Designing an antibody Fv against a Nocardiopsis HicA toxin

The target was a HicA family toxin from a type II toxin-antitoxin system of Nocardiopsis, possibly a single domain of the protein.

Target sequence: MAPLSHYPAVTGDRLIRALGKVGFVARPKRGKGGHVVLLHPDGRQAVVPVHGGRDLKRTTVRAIVEGLGMGPEELKKLL

Starting antibody Fv: VH: QVQLVQSGAEVKKPGSSVKVSCKASGYTLTNQVVHWVRQAPGQGLEWIGYIMPFQGIIEYNQKFKDKATITADESTNTAYMELSSLRSEDTAVYYCARFGRGDYYWGQGTLVTVSS VL: DIQMTQSPSTLSASVGDRVTITCSASSSVGSVHWYQQKPGKAPKLLIYTTSNLQSGVPARFSGSGSGTEFTLTISSLQPDDFATYYCHQVTIDGSTFGQGTKVEVK

Folding the sequences together gives this model.
């Protein structure tokens, strides 16, 4: 697991757009807000919190990104 | 407990069509991706296309764009692939599959034989 | 449009051998997956996302690589490991399998 300091501060919306560049597609959402579900054609899924313009906690960004088999360098290239 | 169950083997004449079904059990197709893959006798795996039913996205291998039509029926939790204008070189085992960590599943395969 | 090329196409080996199979992509990919297939059976996932061992797969299997070059390694070949192996990549635009590597008895 990469050091927390290697992960940038990003909003949920920014993270969703970055992941979209590598093939994650948002599920059109009904019901409760605050989270967006993403699906990749290879079967990977992510749940991204969205809190308006506030940055996600870096621990949350790391957990999501590394859970998808990615690292901070890959994320930075997509931002 | 999670399964993809495909329709049975088919023997078809050249020029006809076949529709292969892939029923999911133990989960719903709505939030999933279903891929179709074929394997001709003695050959490797060849990707045909995928469908993301909820997102309304369908992608095809260019080779199969005029051969295959992929659909899904969310009410019956079933994906379909129809092959048109069958030729002898379309003889293969056809698989539906769900890719993903910890939940990779392949259907049992459907042999489609095209012969006079 | 990404091509995946495996090497070798066929490999003769003995029980106990270390086996290495490579997969080259025509352009950079984020990760690959590795499958084992035996005659008459659907493919079985071994390694997902380049290096993660699937549950129930023996620890003698491992994967590594990045960019365009990826490897599957069997540290000590067992009788159950004689099979055909495929690498696999998936993007929003589609998916590609390598042509396969048959590992057979020497």

The site spanned the target's Gly23 to Arg30, the strands and turn from Leu39 to Gln45, and Gly67 to Gly69. It placed nonpolar Val25, Leu39 and Pro41 beside charged Arg27 and Asp42. Binder residues are marked HC (heavy chain) or LC (light chain), and unmarked residues belong to the target. Numbering is sequential along each chain. Nothing here was measured: all structures and affinities are computed predictions.

1. The first variant combined HC Tyr50 to Ile, HC Phe54 to Trp and LC Ile92 to Ser, and predicted affinity fell sharply from the starting design. HC Tyr50 had rested on Pro41, HC Phe54 on Arg27 and Pro28, and LC Ile92 on Gly23 and Pro41. No reliable complex emerged. Shrinking two side chains around Pro41 may have cost nonpolar contact, but no swap was isolated.

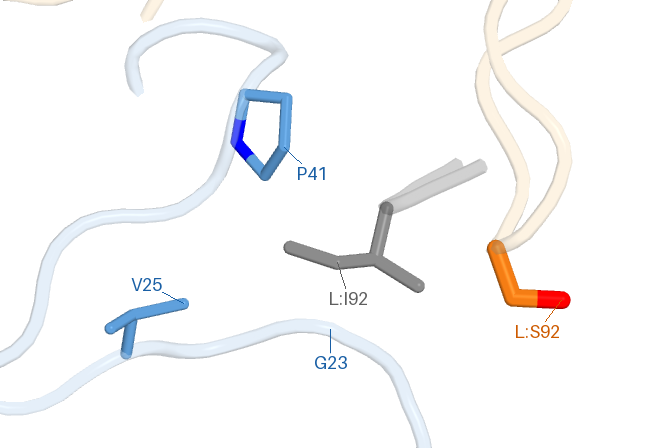
LC Ile92 to Ser near Gly23, Val25 and Pro41, with the old side chain gray, the new one orange and target residues blue. Throughout, dashed lines are the polar contacts of just the one model drawn; the discussion ignores those that don't recur across predictions.

2. With HC Val33 to Trp, HC Phe99 to Asp and HC Tyr104 to Asn, predicted affinity fell. The tryptophan kept Pro41 but traded Leu39 for Val25 and His40. HC Gln55 gained a hydrogen bond to the Ala26 backbone, yet HC Met52 lost Val25 and Leu39, and HC Phe54 lost Arg27, suggesting crowding. HC Asp99 only brushed Asp42, a like charge, where phenylalanine had packed. HC position 104 made no lasting contact either way.

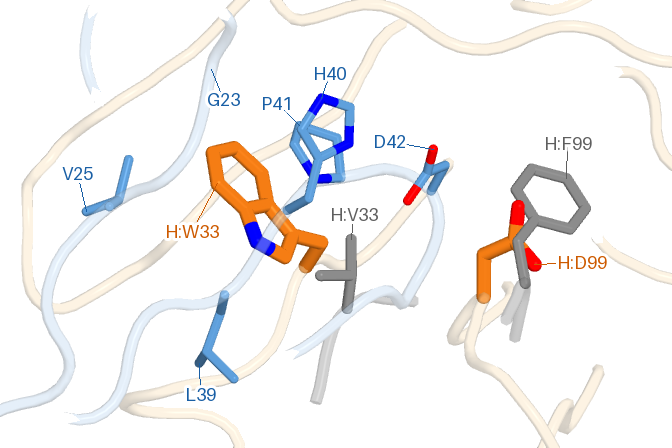
HC Val33 to Trp and HC Phe99 to Asp near Val25, Leu39, His40, Pro41 and Asp42.

3. HC Phe54 to Lys, made alone, lowered predicted affinity. The ring had lain against Arg27 and Pro28, and the variant could not be placed with confidence. Aromatic faces pack well on arginine and proline, whereas lysine lacks that surface and may have been repelled by Arg27.

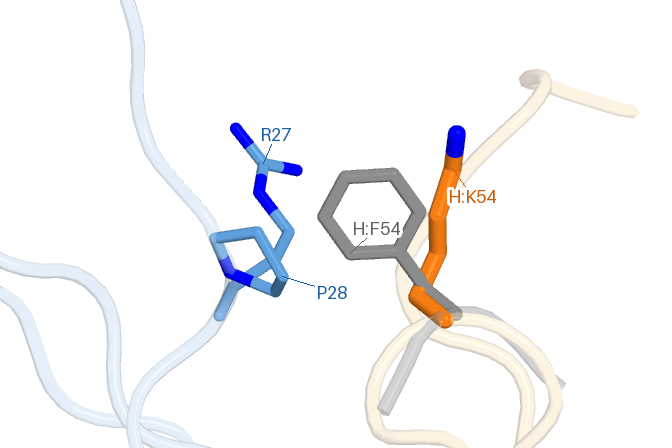
HC Phe54 to Lys beside Arg27 and Pro28.

4. Next came HC Asn31 to Asp, HC Gln55 to Asp and HC Gly100 to Ile, and predicted affinity dropped. HC Asp31 added a salt bridge to its packing on Arg27, and HC Asp55 stayed on Val25. However, HC Ile100 lacked the glycine's backbone hydrogen bond with Asp42, and HC Met52 left Leu39. Those losses perhaps outweighed the new charge pair.

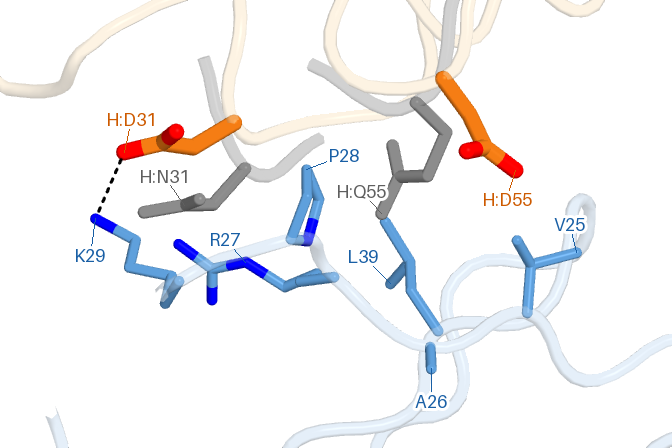
HC Asn31 to Asp and HC Gln55 to Asp near Val25, Arg27 and Leu39.

5. HC Phe99 to Leu, HC Tyr104 to Ala and LC Ile92 to Glu brought a steep fall in predicted affinity. No dependable pose remained. Glutamate put a charge where isoleucine had covered Gly23 and Pro41, and leucine replaced the ring on Asp42. Either could have mattered, while HC Tyr104 had no steady contact to lose.

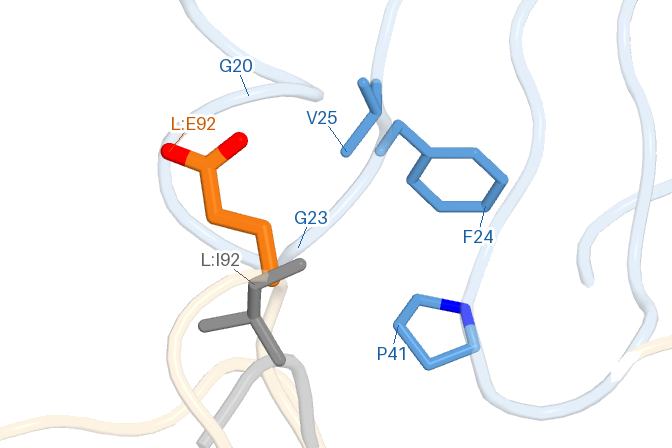
LC Ile92 to Glu near Gly23, Val25 and Pro41.

6. For HC Tyr50 to Trp, HC Phe54 to Trp and HC Tyr104 to Thr, predicted affinity fell heavily. The binding arrangement was uncertain. The rings facing Pro41 and the Arg27–Pro28 pair both stayed aromatic but grew, so a poor steric fit was one possible cause.

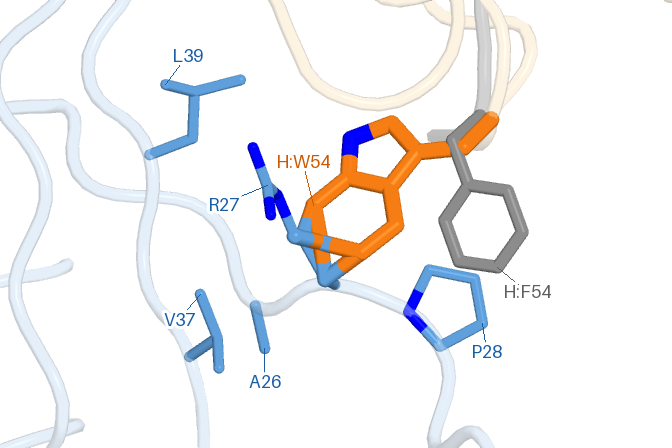
HC Phe54 to Trp near Arg27, Pro28 and Leu39.

7. The single swap HC Asp103 to Asn raised predicted affinity, and this variant became the running best. Neither side chain touched the target steadily, but LC His33 now packed on Asp42. Removing the charge may have subtly rearranged the CDR-H3 loop, though direct contacts did not explain the gain.

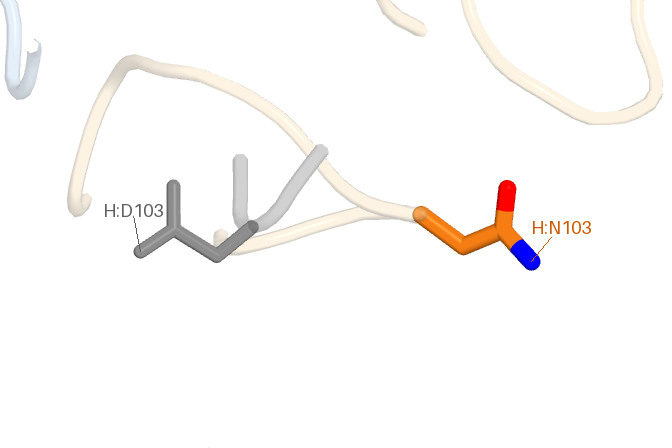
HC Asp103 to Asn, with no target residue close enough to draw.

8. After LC Ser31 to Leu, predicted affinity fell below the running best. The serine had grazed Asp42 and Arg44. The leucine packed on Pro41, but with the Fv in a different pose, suggesting that a bulky nonpolar group did not fit the earlier arrangement along this charged edge.

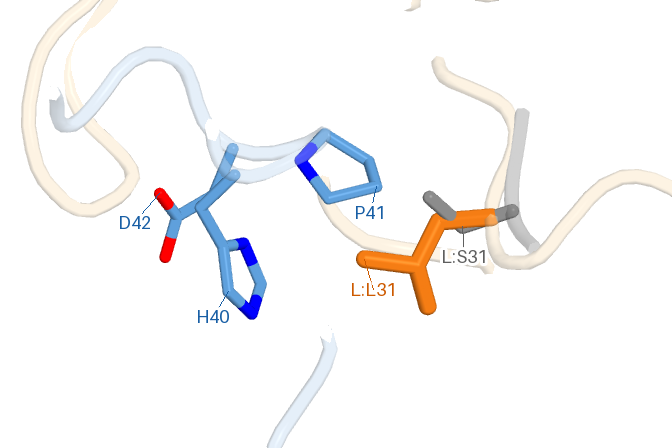
LC Ser31 to Leu near His40, Pro41 and Asp42.

9. This variant carried HC Gln55 to Asn, HC Ile57 to Tyr and the reversal HC Asn103 to Asp, and predicted affinity plunged. HC Gln55 and HC Ile57 had both leaned on Val25, and no trustworthy pose was found afterwards. The starting design had docked with HC Asp103, so the changes around Val25 probably contributed.

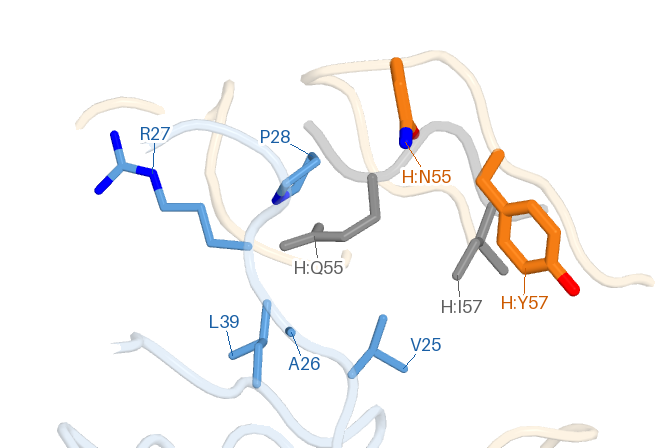
HC Ile57 to Tyr and HC Gln55 to Asn near Val25, Ala26 and Arg27.

10. With HC Asn31 to Asp, HC Gln32 to Tyr and HC Gln55 to Ser, predicted affinity rose, and all three were carried forward. HC Asp31 kept its packing on Arg27, added a backbone hydrogen bond there and formed a salt bridge with Arg30. HC Tyr32 packed on Leu39, which glutamine had only skimmed. HC Phe54 also reached Leu39 as HC Met52 left it, while HC Ser55 largely released Val25. An acid near arginines and rings over a leucine were plausible gains, but the credit belonged to the set.

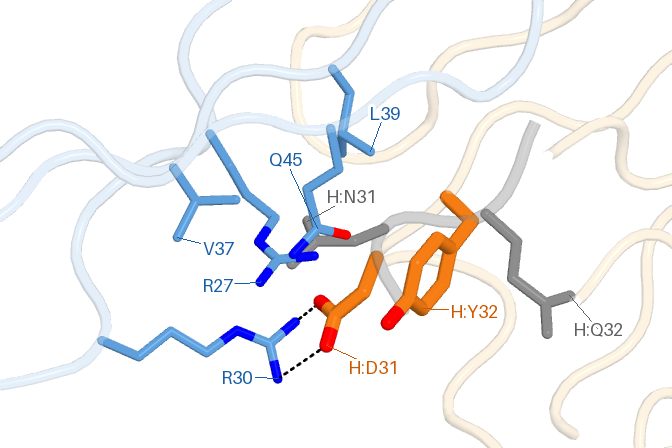
HC Asn31 to Asp and HC Gln32 to Tyr near Arg27, Arg30 and Leu39.

11. HC Gly100 to Gln, LC Thr49 to Glu and LC Val90 to Leu cut predicted affinity severely. HC position 100 made only glancing contacts before and after. LC Glu49 lost threonine's faint touch on Arg44, Leu68 and Gly69, and LC Leu90 kept Asp42 but lost Pro41. HC Arg101 gained a backbone hydrogen bond with Gly43, but HC Tyr32, HC His35 and HC Phe99 lost their packing on Leu39, Pro41 and Asp42, respectively. Added bulk may have pried this region open.

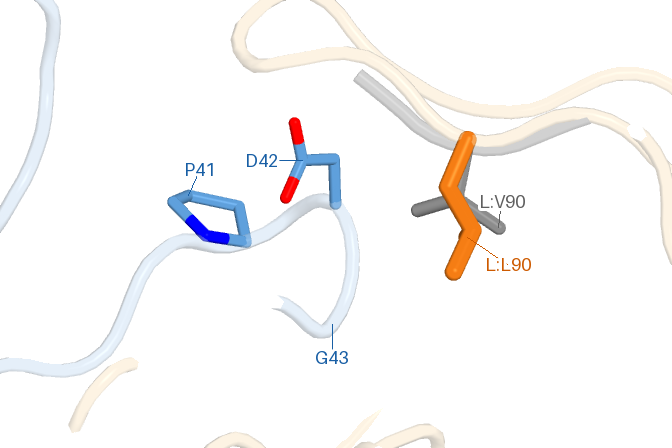
LC Val90 to Leu beside Pro41, Asp42 and Gly43.

12. When HC Phe54 to Met was made alone, predicted affinity declined. Methionine retained Arg27 and Pro28 but not Val25 or Leu39. HC Val33 picked up Leu39, yet packing was lost between HC Asp31 and Arg27, HC Tyr32 and Leu39, and HC His35 and Pro41. A flexible nonpolar chain apparently could not brace the interface as the flat ring had.

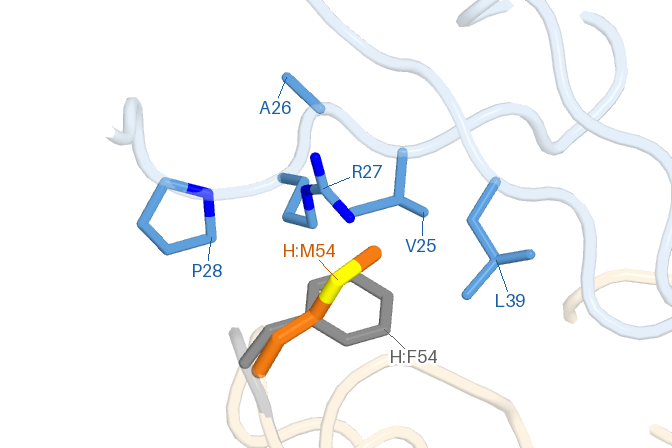
HC Phe54 to Met near Val25, Arg27, Pro28 and Leu39.

13. Combining HC His35 to Leu, LC His33 to Tyr and LC Thr49 to Glu sent predicted affinity far down. There was no convincing pose. HC His35 had hydrogen-bonded to the Pro41 backbone, and LC His33 to Asp42. Leucine's side chain cannot form such a bond and tyrosine's longer reach might have misplaced its donor, although the glutamate could also have contributed.

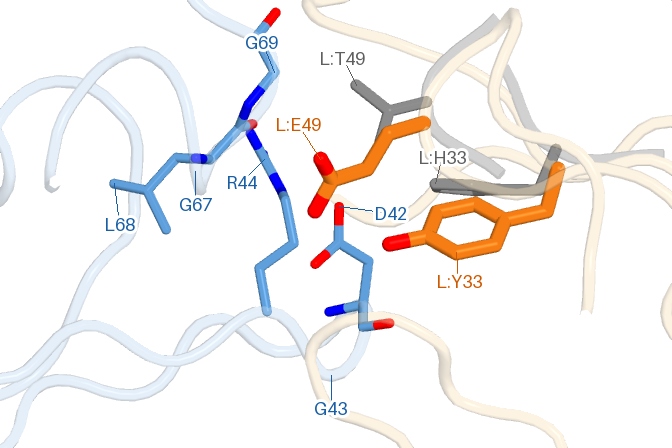
LC Thr49 to Glu and LC His33 to Tyr near Asp42, Arg44, Leu68 and Gly69.

14. Predicted affinity rose with HC Tyr104 to Asp, LC Asn52 to Ser and LC Ile92 to Leu, making this the running best. The first two positions had no stable target contact before or after. LC Ile92 had by then only a light touch on Gly23, Val25 and Pro41, whereas leucine settled against Gly23 and Pro41. Its different branching may have fitted better, but indirect effects of the other swaps could not be excluded.

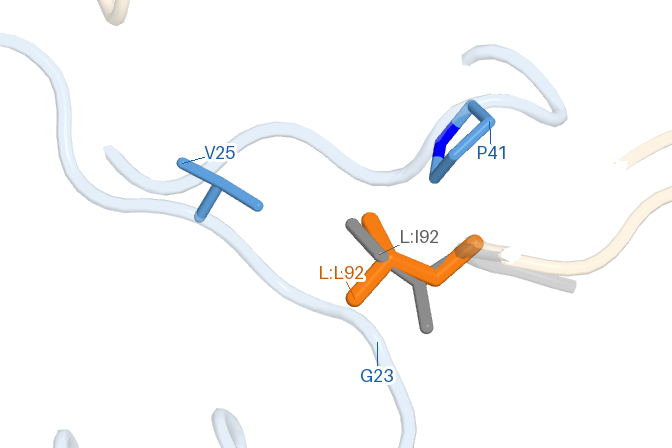
LC Ile92 to Leu near Gly23, Val25 and Pro41.

15. HC Ser55 to Tyr, HC Phe99 to Leu and LC Leu92 to Phe produced a large fall in predicted affinity. The complex could not be modelled reliably. HC Ser55 and HC Phe99 had been only loosely engaged, with Val25 and the Pro41 turn respectively, while LC Leu92 had packed on Gly23 and Pro41. The new rings may have lacked room.

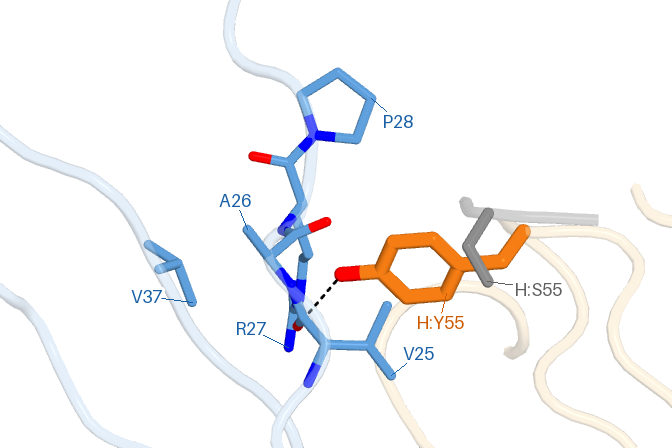
HC Ser55 to Tyr near Val25, Ala26 and Arg27.

16. With HC Asp31 to Val, HC Tyr32 to Ser and HC Gly100 to Lys, predicted affinity fell a long way. Valine lost the backbone hydrogen bond and packing on Arg27, and serine scarcely reached Leu39, although HC Val33 moved onto it. Lysine, like glycine, merely brushed Asp42 and Gly43. The weakened hold on Arg27 and Leu39 seemed the likeliest cause.

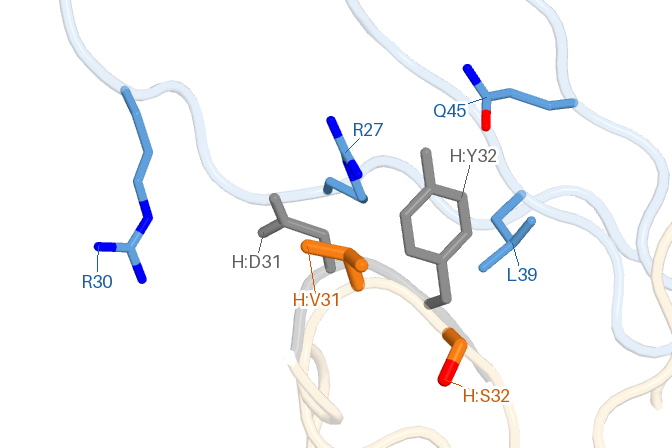
HC Asp31 to Val and HC Tyr32 to Ser near Arg27, Arg30 and Leu39.

17. HC Phe54 to Leu, HC Arg101 to Ile and LC Leu92 to Ile lowered predicted affinity greatly. The Fv shifted: HC position 54 moved from the Val25–Pro28 stretch and Leu39 to Gln45 and Val47, and LC position 92 from Gly23 and Pro41 to Arg27 and Leu39. HC Ile101 lay on Pro41 and Asp42, without arginine's packing on Arg44 or its hydrogen bond to the Gly67 backbone. Losing anchors on both sides of the site may have let the binder slide.

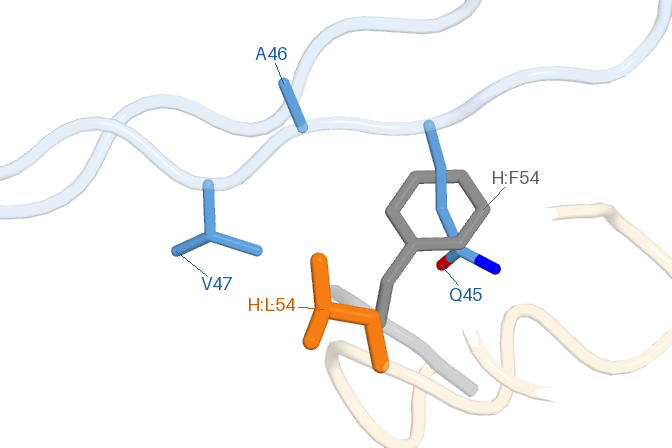
HC Phe54 to Leu with Gln45, Ala46 and Val47.

The best design overall was variant 14, with a confidently modelled interface and a predicted affinity far above the start. It carried HC Asp31, Tyr32, Ser55, Asn103 and Asp104, plus LC Ser52 and Leu92.

Final design: VH: QVQLVQSGAEVKKPGSSVKVSCKASGYTLTDYVVHWVRQAPGQGLEWIGYIMPFSGIIEYNQKFKDKATITADESTNTAYMELSSLRSEDTAVYYCARFGRGNDYWGQGTLVTVSS VL: DIQMTQSPSTLSASVGDRVTITCSASSSVGSVHWYQQKPGKAPKLLIYTTSSLQSGVPARFSGSGSGTEFTLTISSLQPDDFATYYCHQVTLDGSTFGQGTKVEVK

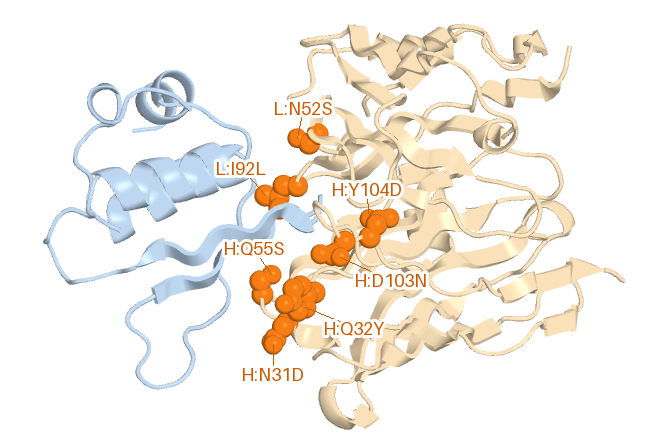
The final complex, with the target pale blue, the binder pale orange and side chains changed from the start as orange spheres.

The predictions favored a close enclosure of Pro41 by HC Val33, HC Tyr50, HC Met52, LC Val90 and LC Leu92, with HC His35 bonding to its backbone and LC His33 against Asp42. They favored phenylalanine at HC 54, spanning Val25 to Pro28 and Leu39, where both lysine and methionine fell short as single swaps. Nonpolar HC Met52 and HC Ile57 covered Val25, and HC Arg101 reached Arg44 and Gly67. Neutral asparagine was preferred to aspartate at HC 103. An acid at HC 31 by the arginines, a ring at HC 32 over Leu39 and leucine at LC 92 were supported only in combination with other swaps.

The predictions argued against a bulky residue at LC 31 and, less directly, against enlarging HC Gly100, replacing HC Phe99, crowding Pro41 with larger rings or putting polar side chains at LC 92. A new salt bridge or hydrogen bond did not raise predicted affinity when the surrounding packing was lost.